# Designing a minibinder against a Bacteroidota deoxyribonucleotidase

The target, a 5′-3′-deoxyribonucleotidase from Bacteroidota: MTLFVDMDEVLAETYLRHIELYNQDFGENLTVEECKGKEVWQVVPKERQKSIQNHANTIGFFRDLKPVKDSQEVMRELCDRYEVYIASAAMQFPYSLKEKSDWLDEHFPFIHWRKRILCGDKYILRGDVLIDDRSYNLEPFDGSTILFTSPHNIFQNGFERANNWQEIAEKLL

The starting 70-residue binder: QRLEGLTVTVLEFSQGTVFIFANFKVDGQYKNVAMPLPPDASDEEKEAKRKEFMEMSAEELLKLAEKYNQ

The site spans two regions of the target, one around L16, V32, E33 and K36, the other running from T149 to E167. The binder meets them mainly with three strands and a loop.

All structures here are computed, and every gain, loss or tie is an estimate rather than a measurement. Replacements are made in the binder, and each variant is compared with the parent sequence, the best design so far.

## The loop and the third strand

In Q15→H + Q70→I, the original Q15 rests against target L16, while Q70 grazes target K36 and F155. This binder is predicted to underperform the parent sequence. H15 only brushes target L16 and E20, and I70 finds no lasting partner, so either could be responsible.

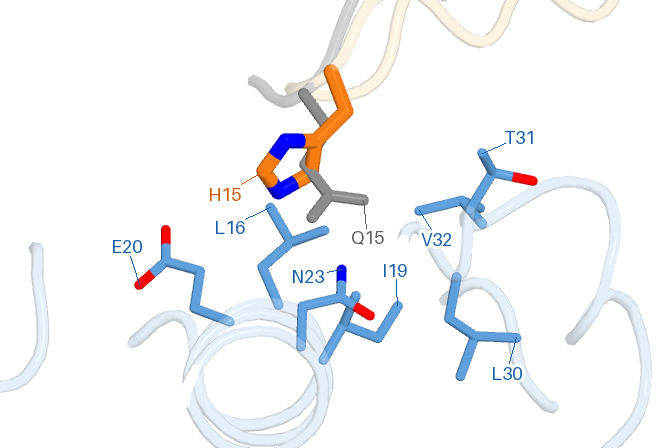
Q15→H near target L16, E20 and V32, with the old side chain gray, the new one orange and target residues blue. Here and below, any dashes link polar atoms that lie close in one sampled model; a bond that most other predictions lack is treated as absent in the text.

A34→Q enlarges an alanine lying against target I154. Predicted affinity falls sharply. The model cannot place the binder reliably, perhaps because glutamine overfills a tight space.

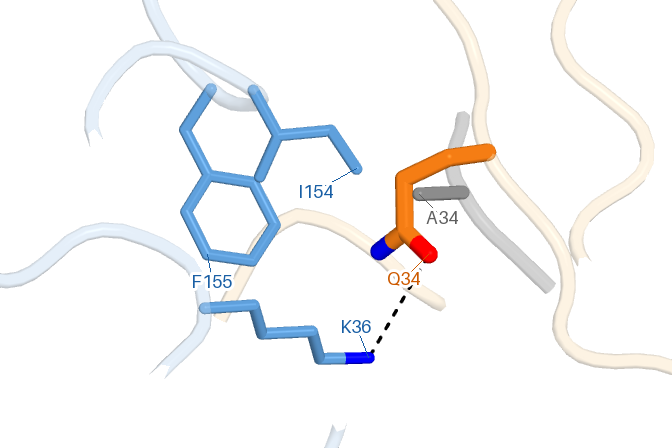
A34→Q beside target I154 and F155.

Q15→D shortens and charges the side chain touching target L16. The computed verdict is greatly improved binding, and this variant becomes the parent sequence. D15 keeps L16, adds contact with target V32 and hydrogen-bonds to its backbone. A short acceptor plausibly anchors the loop there.

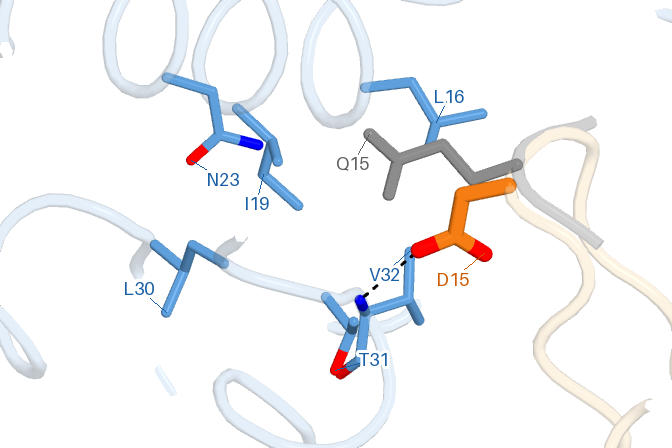
Q15→D near target L16, T31 and V32.

L11→E + N32→W replaces a leucine against target T149 and an asparagine that hydrogen-bonds to target R161 and the Q156 backbone. The pair is expected to impair binding severely. No dependable pose emerges, and either a buried charge or the bulky tryptophan could explain that.

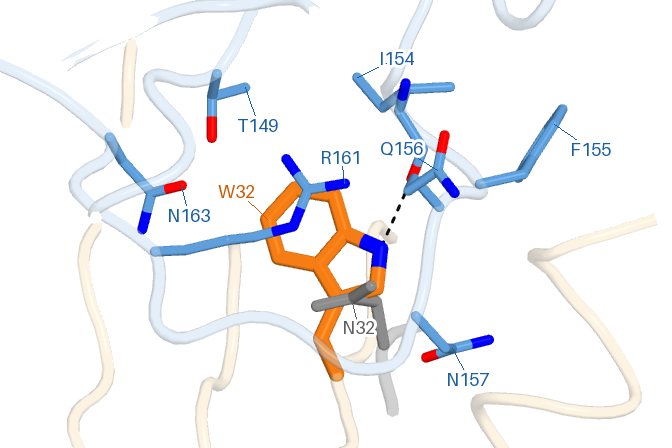
N32→W near target F155, Q156 and R161.

## The helix and the second strand

Y68→W alters a helix residue that only skims target K36 and F155. This binder roughly matches the parent sequence in the model and is not kept. W68 still just grazes F155, suggesting a peripheral position.

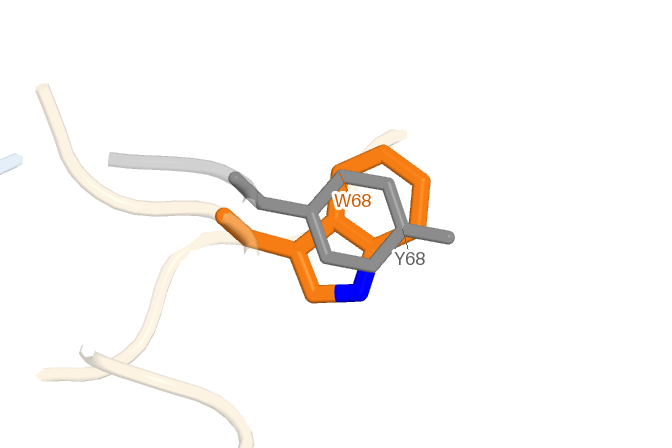
Y68→W, with no target residue near enough to draw.

F21→W + Y30→F changes two aromatics. F21 touches target T149, I154, R161 and N163, while Y30 lies along target G158, F159 and E160, with a backbone-to-backbone hydrogen bond to G158. Modelled affinity drops steeply. W21 hydrogen-bonds to the I154 backbone but loses T149 and N163, and F30 touches only target N157. The strand may have shifted, though neither replacement is isolated.

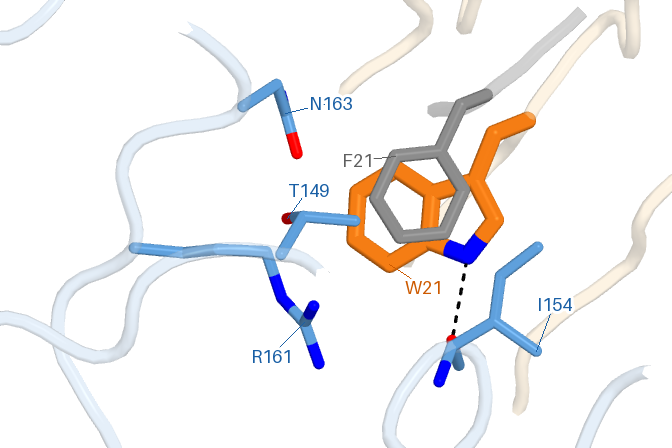
F21→W near target T149, I154, R161 and N163.

D15→L + P36→V replaces the aspartate bonded to the target V32 backbone and a proline against target E33. The predicted verdict is much reduced binding. L15 touches target L16, I19 and V32 without that bond, and V36 retains E33. The missing bond is a plausible cause, but losing proline's rigidity may matter too.

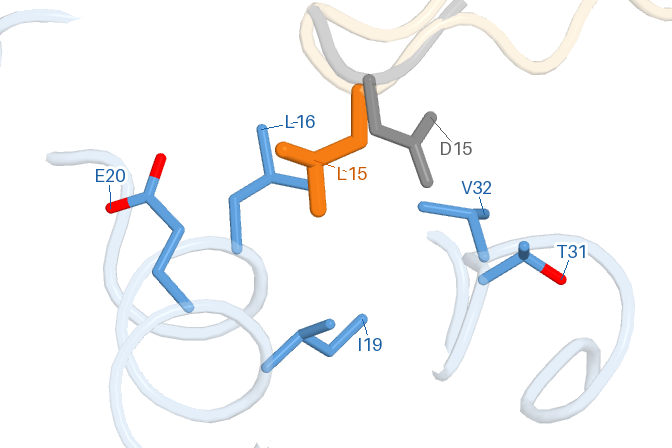
D15→L near target L16, I19 and V32.

F21→D on its own removes the ring touching target T149, I154, R161 and N163. It probably improves binding, according to the model, and joins Q15→D in the parent sequence. D21 trades broad packing for contact and a hydrogen bond with N163. A small acid may suit these polar surroundings, with positively charged R161 nearby.

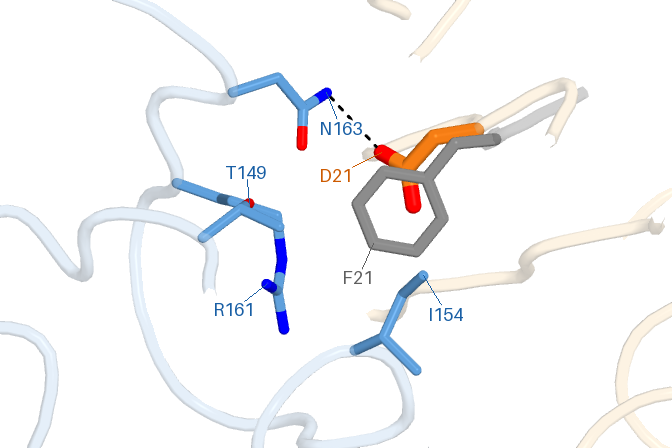
F21→D near target R161 and N163.

## Contacts across the sheet

S14→T + Y30→R changes a serine hydrogen-bonded to target E13 and the tyrosine along target G158 to E160. This binder is computed to underperform the parent sequence badly. T14 loses its bond and merely brushes target L16, while R30 preserves the tyrosine's contacts. The contacts do not settle which causes so large a loss.

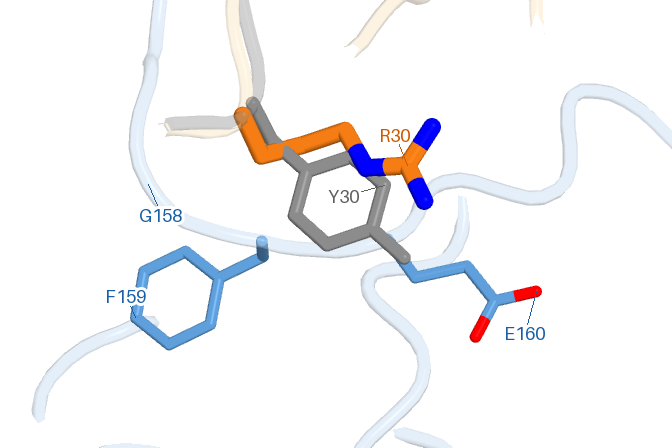
Y30→R beside target G158, F159 and E160.

F13→A removes a ring that sits against target V32 and P151. Expected affinity falls a long way. The binder has no reliable placement, suggesting that this hydrophobic contact helps seat it.

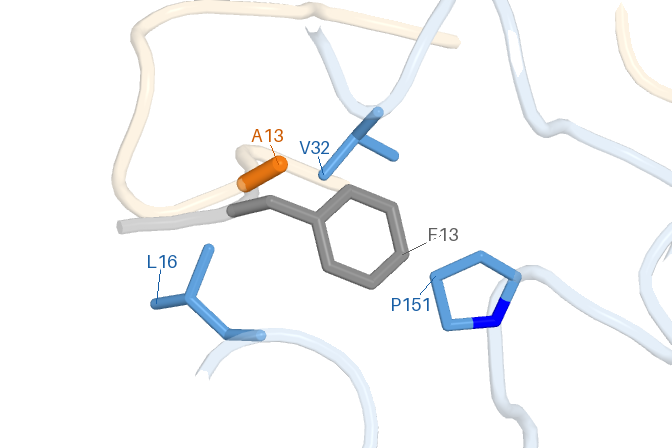
F13→A near target L16, V32 and P151.

F19→L replaces the ring against target K36 and I154. The modelled verdict is reduced binding. L19 keeps only K36, apparently giving up packing without gaining anything in return.

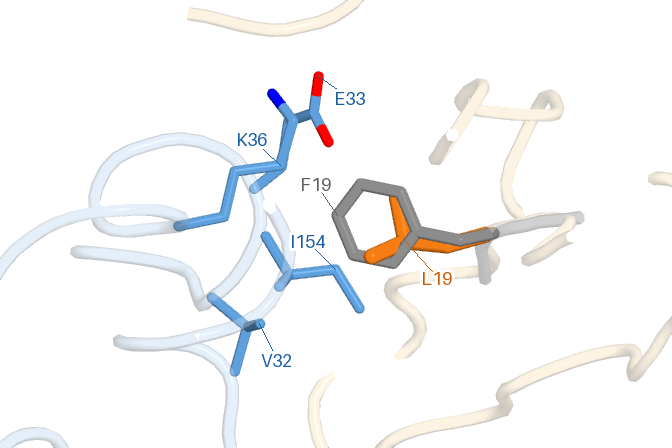
F19→L near target K36 and I154.

F13→Y adds a hydroxyl to the ring on target V32 and P151. It is predicted to make little difference and is not adopted here. Y13 retains both contacts, consistent with the ring doing the work.

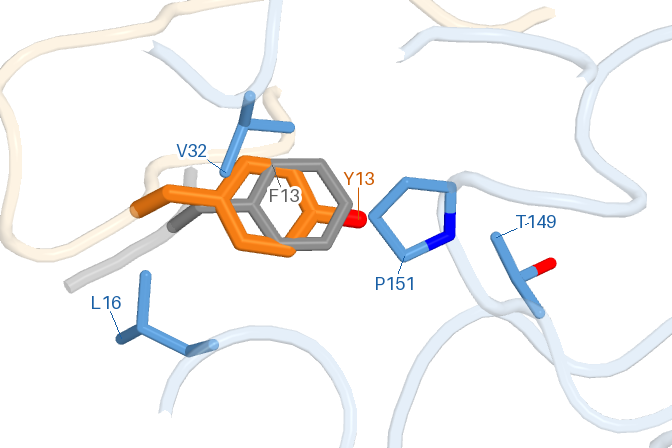
F13→Y near target V32 and P151.

Y30→G strips the side chain from the residue lying along target G158 to E160. In the model, this binder falls far short of the parent sequence. G30 just grazes target N157, and the backbone bond to G158 disappears. Lost packing and glycine's flexibility may both loosen the strand.

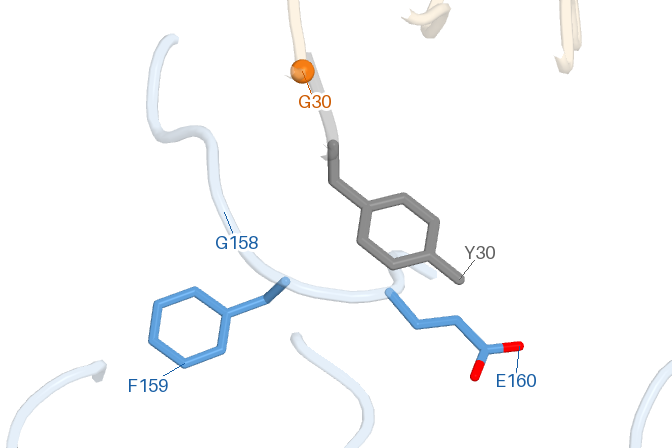
Y30→G beside target G158, F159 and E160.

F19→N puts an amide in place of the ring on target K36 and I154. Predicted affinity stays about level, and the parent sequence stands. N19 hydrogen-bonds to target E33 and K36, which may repay the lost packing as leucine cannot.

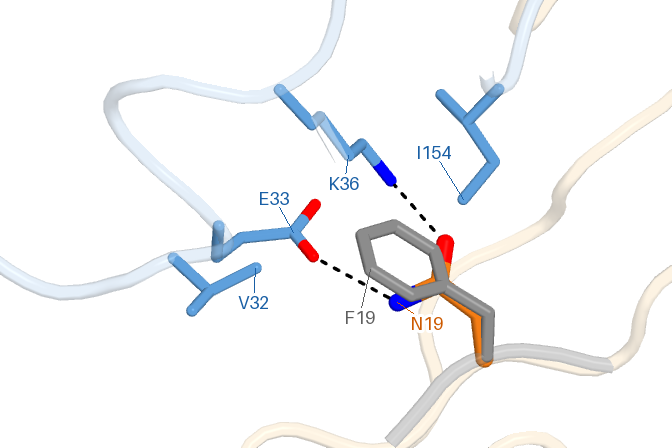
F19→N near target E33, K36 and I154.

F13→K swaps the ring on target V32 and P151 for a flexible, charged chain. The computed verdict is severely reduced binding. No trustworthy pose results; lysine presumably lacks the broad nonpolar face this patch favors.

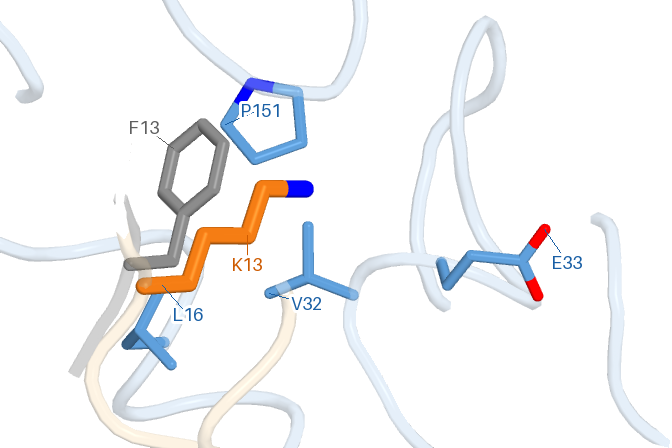
F13→K, laid onto the earlier design's pose, near target L16, V32 and P151.

## The strands and their margins

T17→L + N69→V replaces a threonine against target V32 and E33 and an asparagine against target F155. The pair probably impairs binding, by the model's estimate. L17 keeps its partners and adds target K36, but V69 has no stable contact, and binder S14 loses its bond to target E13. Neither replacement can be blamed alone.

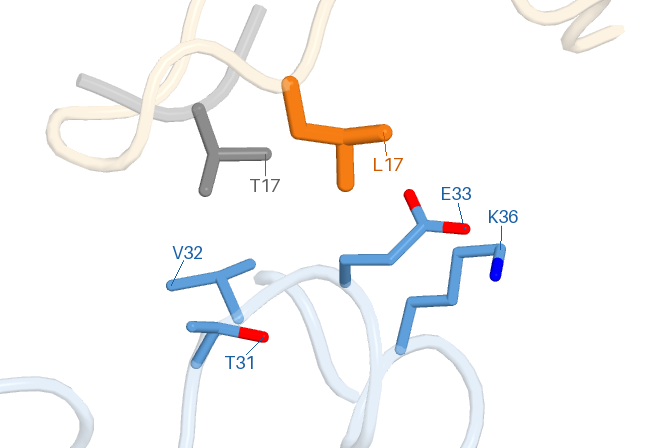
T17→L near target V32, E33 and K36.

F13→Y + N32→T changes the ring on target V32 and P151 along with binder N32, which hydrogen-bonds to target I154, N157 and R161. This binder is predicted to outbind the parent sequence and takes its place. Y13 adds target L16, while T32 keeps the backbone bond to N157, gives up the other two and lies against target F155. Since F13→Y alone is neutral, the strand-favoring threonine may supply the gain, alone or together with the tyrosine.

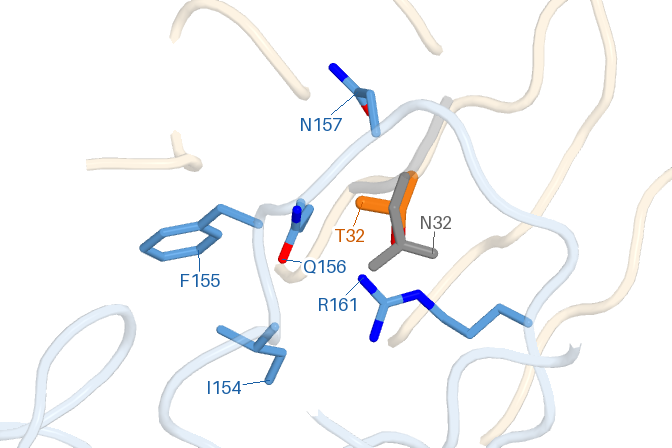
N32→T near target F155, N157 and R161.

L11→I reshapes a side chain now touching target N163. Computed affinity is essentially level, so leucine stays. I11 makes the same contact, suggesting that either shape fits.

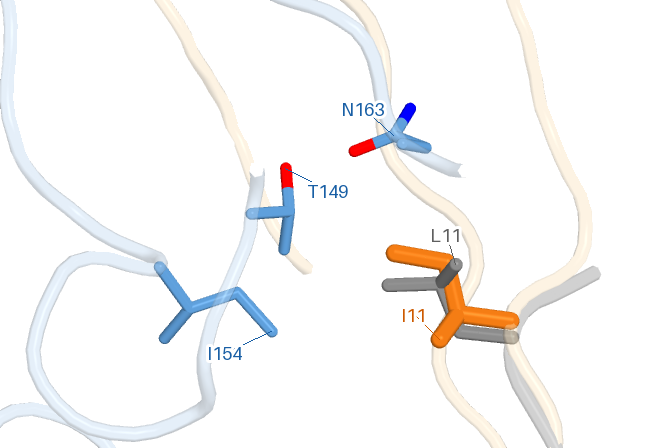
L11→I near target T149, I154 and N163.

## The whole interface

The best design carries F13→Y + Q15→D + F21→D + N32→T. It has a confidently modelled interface and is predicted to bind far better than the starting binder.

Its sequence: QRLEGLTVTVLEYSDGTVFIDANFKVDGQYKTVAMPLPPDASDEEKEAKRKEFMEMSAEELLKLAEKYNQ

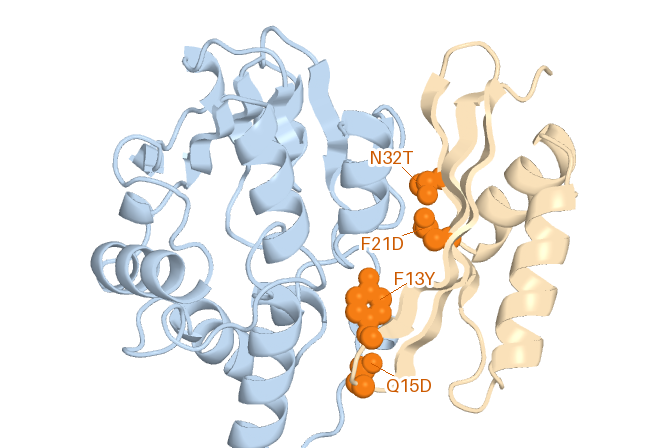
The final complex, with the target pale blue, the binder pale orange and side chains that differ from the start as orange spheres.

Around target V32, the predictions favor an aromatic ring at binder position 13, either F or Y, and aspartate at 15 to accept a backbone hydrogen bond. Position 19 accepts either a ring against target K36 and I154 or an amide bonding to target E33 and K36.

In the other region, they favor aspartate at binder position 21 facing target N163, tyrosine at 30 along target G158 to E160, and alanine at 34 against target I154. Threonine at 32 is favored in combination with Y13, and position 11 takes leucine or isoleucine.

The predictions argue against alanine or lysine at 13, leucine at 19, glycine at 30 and glutamine at 34. Histidine or leucine at 15, glutamate at 11, tryptophan at 21 or 32, and phenylalanine or arginine at 30 also look risky, though each appears only alongside another replacement.